The target is a sensor of an ECF-type sigma factor from Bacteroidota.

Target sequence: MNKICKIFIAIIVFASISGATKAQENKTDKEQQIKSQKIAFFTEKIGLTPAEAEKFWPVYNDYWAIKNNIIAERKEKMSYFAENSNKMSQAELTEYADKYIKYEGQLAELLNEYHIKFKMILPIEKVMRIYQADYEFKTYLLKKIKDSGKENE

Starting minibinder: SEEDEQAIEEHQQTLDQLLKELREASADEDEQAVEVTIQEIVDEFEGIVKELKNSPLFPKVQRTVKKYRSPALKEAEAFFSQ

The predicted pose of the binder on its target:
């Protein structure tokens, strides 16, 4: 239910474009694959107990939902600038540049806010392991690129 | 065979599009899109290898995967190391 609701919200925009249903399904499958890999990887790396996992995942998912919204809004503003910059007044350009930097501040403040929340629900060693797990998941993805398709090389 | 050559060309077209999407996701600073696109590229590498492992054209499959692995890895490394 909860995974379907979150994916359903993300998919609604694409469902109004009737010609993309199969491509949308493939993206949703890959999003779920990555999410499942992250859950397994983070649970093991942090050493979450079942009780800790019940508290941690809602908070972590909420952080990422808000972060993704800020990134999406920033992307929309940059896309508008890229398409319209030669038609924008100096006042509009100033507004867009100021707003763009405010997104960076919002992202930094968001992370700091959620760091405080993580400290309230996990021992500090495990909080540091959240950030370690994020770093190591990136390394894991790089290794997948390096190693994939090498069978019989 | 002509069927194997066509399959390689179709996979190349898919990999071209995925590499473009990876670069776009990277430029957008959209980490989720970067991760999803990496998985799609990895799956495409594994798919072409699995599909054509017994083909006389398998050396071309290996060259194709190698051709796309380097720029995909370079893009992903640059994105994650910022």
């Amino acid at each position: 239910m909860n995974k379907i609701c979150k994916i359903f919200i993300a998919i609604i925009v694409f469902a109004s474009i009737s010609g993309a249903t199969k491509a949308q399904e493939n993206k949703t499958d890959k999003e779920q694959q990555i999410k499942s890999q992250k859950i397994a990887f983070f649970t093991e790396k942090i050493g979450l107990t079942p009780a800790e996992a019940e508290k941690f995942w809602p908070v972590y998912n909420d952080y990422w939902a808000i972060k993704n919204n800020i990134i999406a809004e920033r992307k929309e503003k940059m896309s508008y600038f890229a398409e319209n910059s030669n038609k924008m007044s100096q006042a509009e350009l100033t507004e867009y540049a100021d707003k763009y930097i405010k997104y960076e501040g919002q992202l930094a403040e968001l992370l700091n806010e959620y760091h405080i929340k993580f400290k309230m629900i996990l021992p500090i060693e495990k909080v540091m392991r959240i950030y370690q797990a994020d770093y190591e998941f990136k390394t894991y993805l790089l290794k997948k690129i390096k190693d994939s398709g090498k069978e019989n090389e | 065979s002509e069927e194997d050559e066509q399959a390689i060309e179709e996979h190349q077209q898919t990999l071209d599009q995925l590499l473009k999407e990876l670069r776009e996701a990277s430029a957008d600073e959209d980490e989720q899109a970067v991760e999803v696109t990496i998985q799609e590229i990895v799956d495409e590498f594994e798919g072409i290898v699995k599909e054509l492992k017994n083909s006389p054209l398998f050396p071309k499959v290996q060259r194709t995967v190698k051709k796309y692995r380097s720029p995909a890895l370079k893009e992903a490394e640059a994105f994650f190391s910022q």

Every structure and outcome here is a computed prediction, with no experimental confirmation.

If the binder is given F45L, it is predicted to bind the target no differently. Leucine rests against the target's Ser148 as phenylalanine does, so the aromatic ring appears dispensable. The starting design remains the parent, the best design so far, on which each round builds.

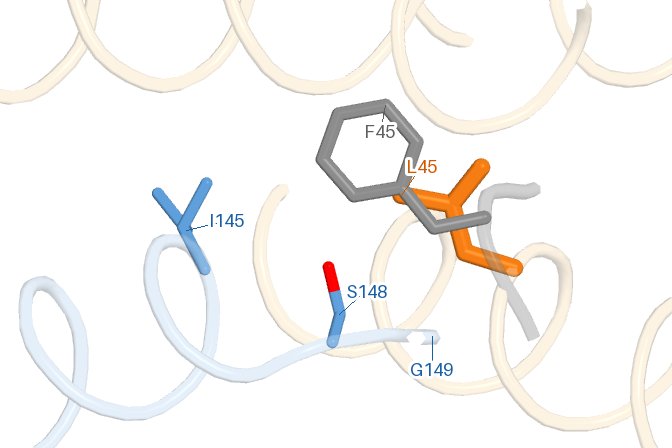
F45L beside target Ile145, Ser148 and Gly149, with the old side chain gray, the new one orange and target residues blue. In every panel, a dashed line is a polar contact in that particular model; the description keeps to bonds found in a majority of the models.

E46D is evaluated next, and the predicted effect is neutral. The shorter acid keeps its contact with target Ser148 and adds a hydrogen bond to the Gly149 backbone. That bond brings no evident benefit, perhaps because water competes for the same groups.

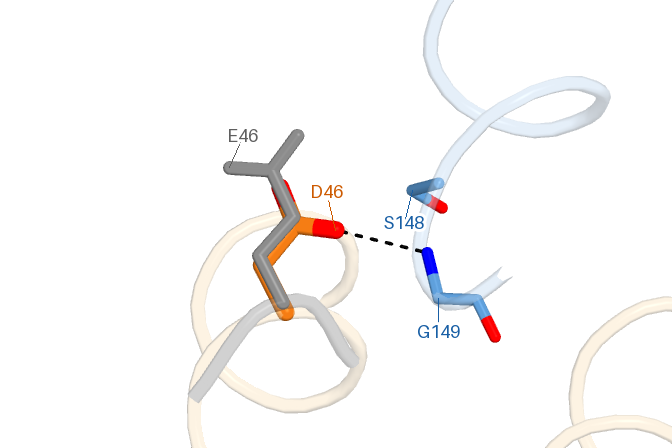
E46D with target Ser148 and Gly149.

Taken together, E29F, E40D and F58Y give a variant predicted to bind less tightly than the parent. Binder Glu29, in a loop, forms a salt bridge with target Arg74, whereas phenylalanine only grazes Ile71 and Lys75. The acid at binder position 40 switches its bridge from target Lys27 to Lys30, while Tyr58 keeps the contact with target Asn152. Bridges from binder Glu21 and Asp28 also vanish, so weaker charge pairing is a plausible cause.

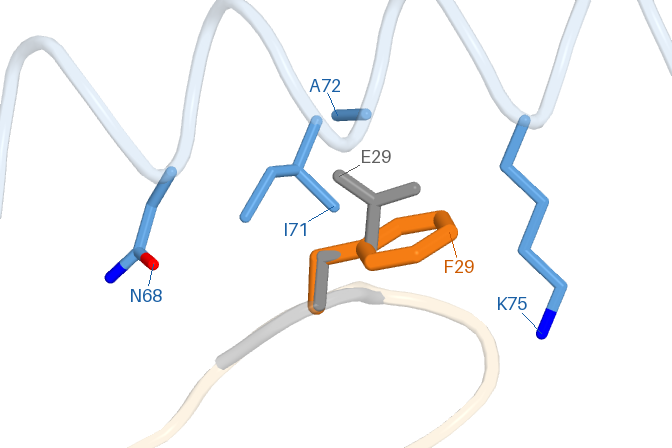
E29F near target Asn68, Ile71 and Lys75, with the old binder laid onto the new pose.

Consider R69W, which tends to leave predicted binding alone. From the binder's third helix, arginine hydrogen-bonds to the backbone of target Ile145, Lys146 and Ser148. Tryptophan keeps only the bond to Ile145, but its broad ring lies against Ile145, Lys146 and Gly149, which may compensate.

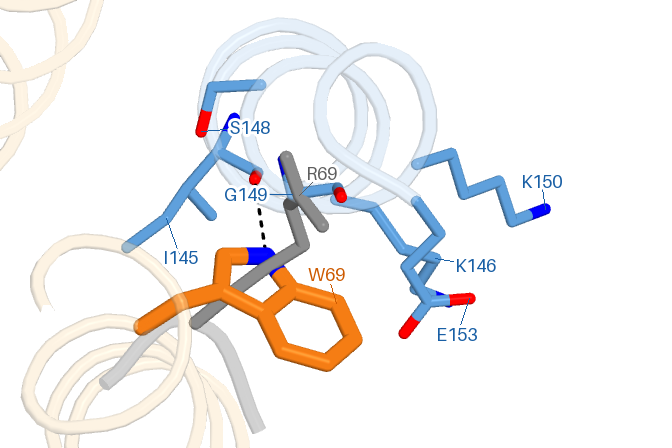
R69W with target Ile145, Lys146, Ser148 and Gly149.

Given K53H, the binder is expected to bind much as before. This loop lysine only brushes target Asn152, and histidine finds no lasting partner, so little seems to be at stake.

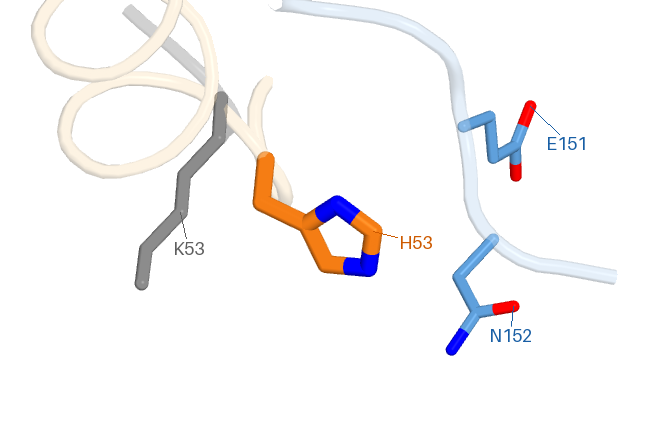
K53H near target Glu151 and Asn152.

For E29P, D43F and E46P, the computed call is strongly unfavorable. The parent's residues pair with target Arg74, pair with Lys30 and touch Ser148, respectively. The variant cannot be placed reliably on the target, so its contacts are unknown. Losing acids could hurt, as could proline in the second helix, since it lacks the backbone NH that helices rely on.

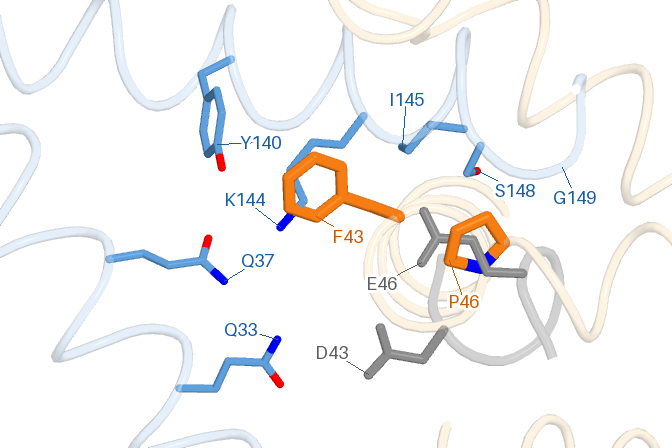
D43F and E46P laid onto the parent's pose, near target Gln37, Lys144 and Ser148.

Taken alone, the L73S variant is predicted to bind about as tightly as the parent. Leucine, on the third helix, nestles against target Leu142, Ile145 and Lys146, and the small, polar serine gives up most of that. New contacts from binder Ile38 and Gln39 to target Leu141 may offset the loss.

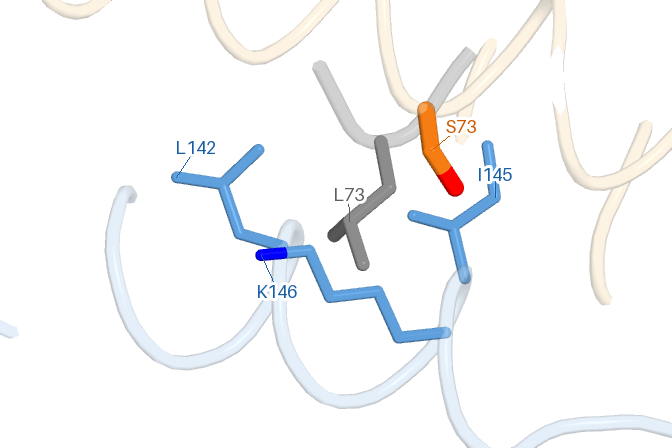
L73S with target Leu142, Ile145 and Lys146.

Consider I38L, E46M and R69L, which together worsen predicted binding greatly. Binder Leu38 still meets target Ile145, but Met46 loses hold of Ser148. Binder Leu69 touches target Ile145 and Gly149, yet its side chain cannot hydrogen-bond to their backbone. Since tryptophan retains some of arginine's bonding and is tolerated, this loss may matter, though it is not isolated.

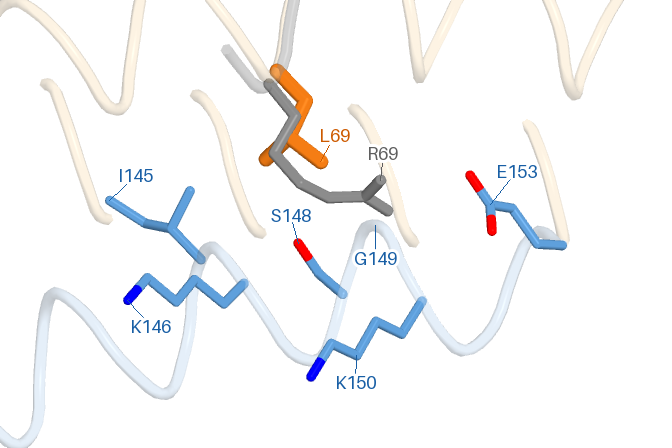
R69L with target Ile145, Lys146, Ser148 and Gly149.

If the binder receives E31L, E40W and V42Q, it is expected to bind far worse. All sit on the second helix, where Glu31 touches target Trp64, Glu40 pairs with Lys27, and Val42 fits against Lys144, Ile145 and Ser148. No dependable pose emerges, but removing an ion pair while making a nonpolar contact polar could be costly.

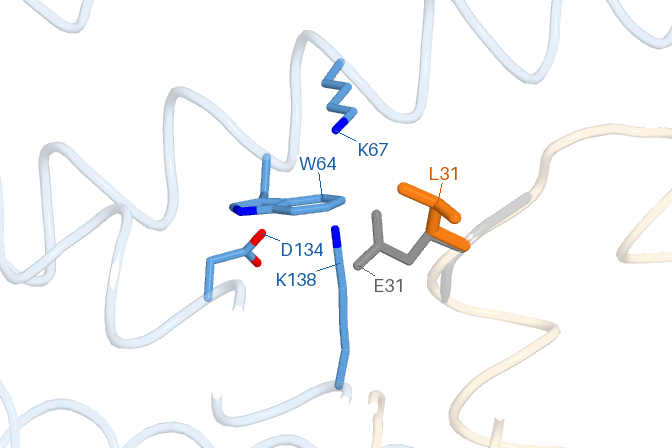
E31L laid onto the parent's pose, near target Trp64, Lys67 and Asp134.

The next round evaluates E35K, D43S and F45Y, and the prediction is strongly unfavorable. In the parent, Glu35 pairs with target Lys38, Asp43 pairs with Lys30, and Phe45 touches Ser148. The variant's placement is uncertain, but turning an acid that faces lysine into another lysine invites repulsion, and serine cannot form a salt bridge.

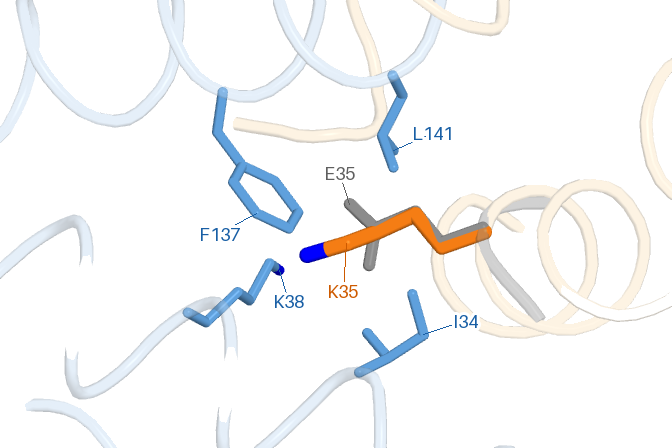
E35K laid onto the parent's pose, near target Ile34, Lys38 and Leu141.

On its own, the E31Y variant is predicted to bind more tightly than the parent. Glutamate touches target Trp64 but sits close to the similarly charged Asp134. Tyrosine removes that charge and spans Trp64 and Ile71, so reduced repulsion and wider nonpolar contact probably both help. This variant becomes the parent.

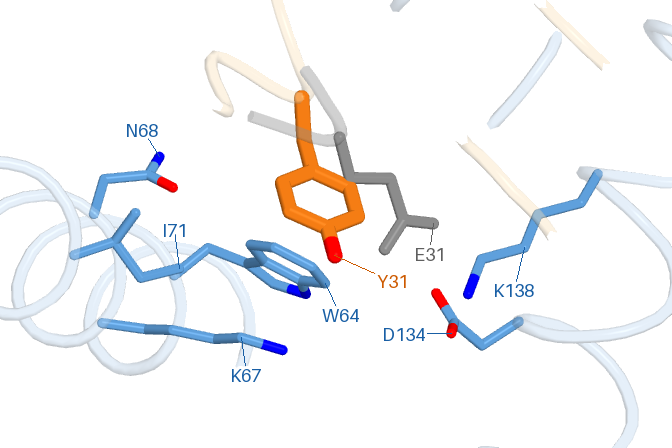
E31Y with target Trp64, Ile71 and Asp134.

Consider Q62L, which tends to leave modelled binding unchanged. On the third helix, leucine makes fuller contact with target Glu151 than glutamine does, and binder Asp28 regains a bridge to target Lys75 lost with E31Y. These gains seem too small to matter, and the parent stays.

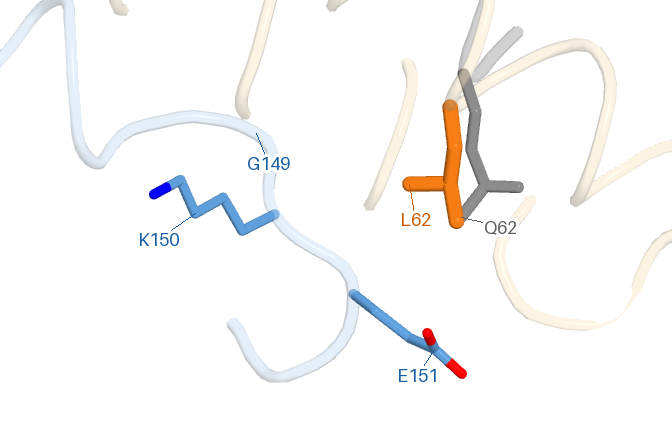
Q62L with target Gly149, Lys150 and Glu151.

With E77A, the binder is expected to bind no differently. Alanine still touches target Leu142 from the third helix, suggesting that glutamate's charge and length add little.

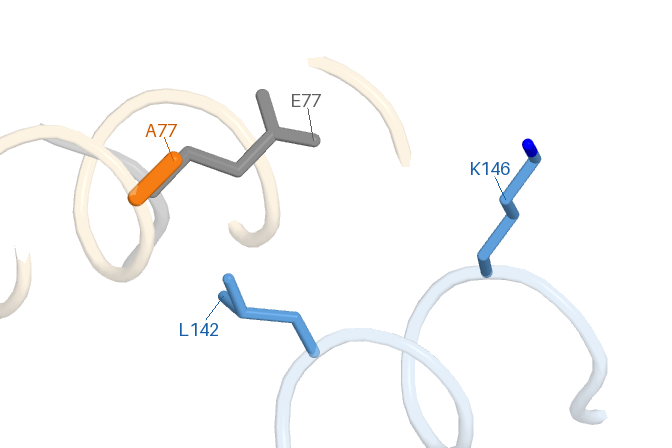
E77A with target Leu142 and Lys146.

Y31K, A76I and F80L are assessed together, and the predicted effect is strongly unfavorable. Binder Lys31 gains a bridge to target Asp134, but loses Ile71 and brings positive charge near Lys38 and Lys138. Binder Ile76 fits more closely against target Leu142 and Ile145, while Leu80 loses phenylalanine's contact with target Leu141. Repulsion and the missing rings may outweigh the gains.

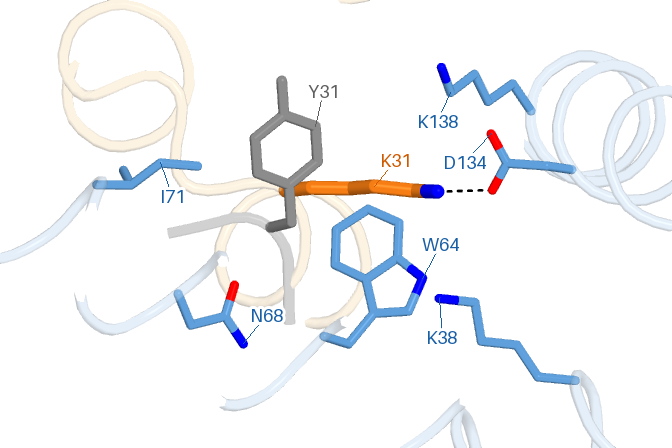
Y31K with target Lys38, Trp64, Asp134 and Lys138.

As a set, Q32K, E35D and I38F yield a variant predicted to bind far less tightly than the parent. Binder position 32 skims target Glu31 before and after, and Phe38 keeps isoleucine's contact with target Ile145. Binder Asp35, however, loses the bridge to target Lys38, perhaps because it is too short. Binder Gln39 also loses its hydrogen bond to target Gln37, possibly as the bulkier ring shifts the helix.

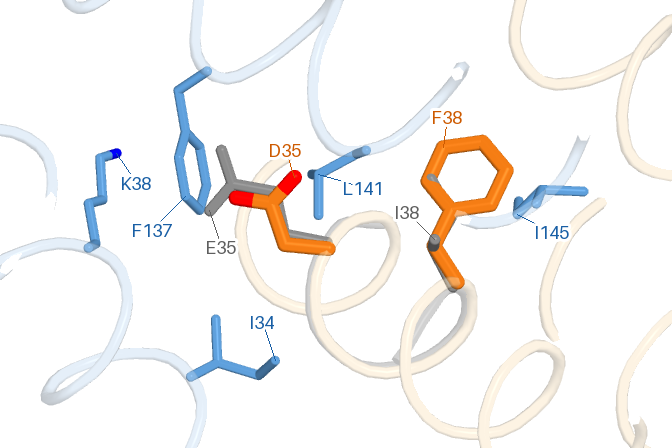
E35D and I38F with target Lys38, Leu141 and Ile145.

Consider E29R, Y31E and Q62L, which jointly improve predicted binding. Binder Arg29 trades the bridge to target Arg74 for one to Glu104, and its backbone hydrogen-bonds to Arg74 despite their like charges. The restored Glu31 gives up target Ile71 but now pairs with Lys67, and Leu62 again meets target Glu151. Since Q62L alone is neutral, the rearranged charges probably help, though their contributions cannot be separated. All three mutations pass into the new parent.

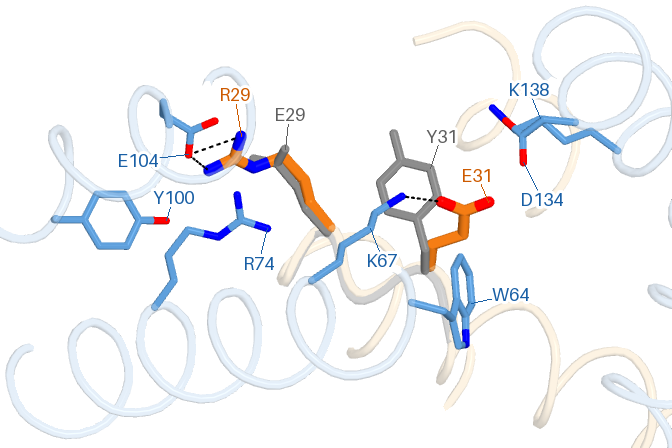
E29R and Y31E near target Lys67, Arg74 and Glu104, with the old binder laid onto the new pose.

If given R29G, D43E and A76V, the binder is predicted to bind worse. Its Gly29 keeps the backbone bond to target Arg74 but loses the side-chain packing and the Glu104 bridge. Binder Glu43 still pairs with target Lys30, and Val76 gains contact with Leu142 and Ile145, making the missing arginine the likeliest cause.

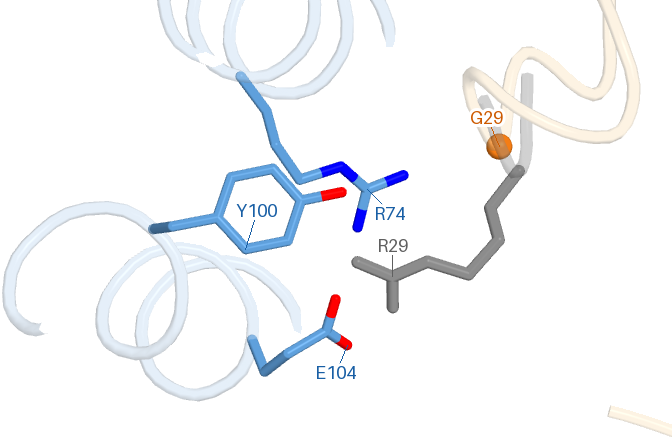
R29G with target Arg74, Tyr100 and Glu104.

For D28W, R29W and V65Y, the computed verdict is strongly unfavorable. Binder Trp28, on the first helix, spreads over target Lys75, Met78, Ser79 and Ala82, but forfeits aspartate's salt bridge to Lys75 and backbone bond to Arg74. Binder Trp29 loses the bridge to target Glu104, while Tyr65 adds hydrogen bonds to the target's Gly149 backbone and Glu153. The added aromatic contact apparently cannot replace the charge pairs.

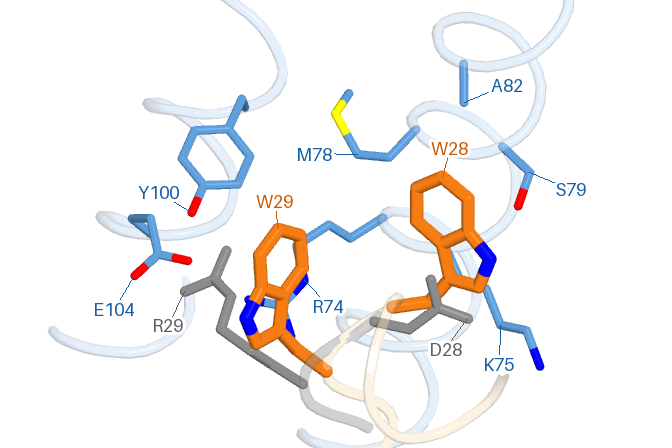
D28W and R29W with target Arg74, Lys75, Met78 and Glu104.

The best design overall comes from round 16. It differs from the start only by E29R and Q62L, and is predicted to bind far better, with a confidently modelled interface.

Final sequence: SEEDEQAIEEHQQTLDQLLKELREASADRDEQAVEVTIQEIVDEFEGIVKELKNSPLFPKVLRTVKKYRSPALKEAEAFFSQ

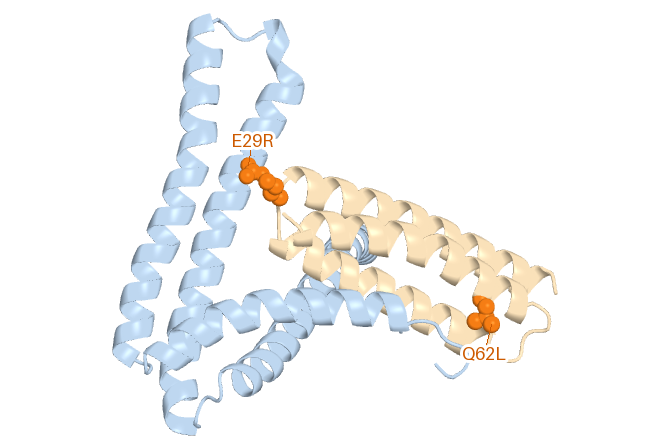
The final complex, with the target pale blue, the binder pale orange and side chains that differ from the start as orange spheres.

The predictions favor a binder that meets the target's lysines with acids: Glu21 and Glu40 for Lys27, Asp43 for Lys30, Glu35 for Lys38, and Asp28 for Lys75. They also favor arginine at binder position 29, reaching target Glu104. Position 31, against target Trp64, suits tyrosine or, alongside Arg29, a glutamate paired with Lys67. Binder Ile38, Val42 and Phe80 supply nonpolar cover along the target helix from Lys138 to Ile145, and position 69 appears to want a large side chain that can hydrogen-bond to the backbone at that helix's end. Binder positions 45, 46, 53, 62, 73 and 77 each tolerate the single mutation tried.

The warnings come from combined mutations and are less certain. The predictions argue against lysine at binder positions 31 and 35, shortening Glu35, proline within the second helix, and trading salt bridges for bulky aromatic rings.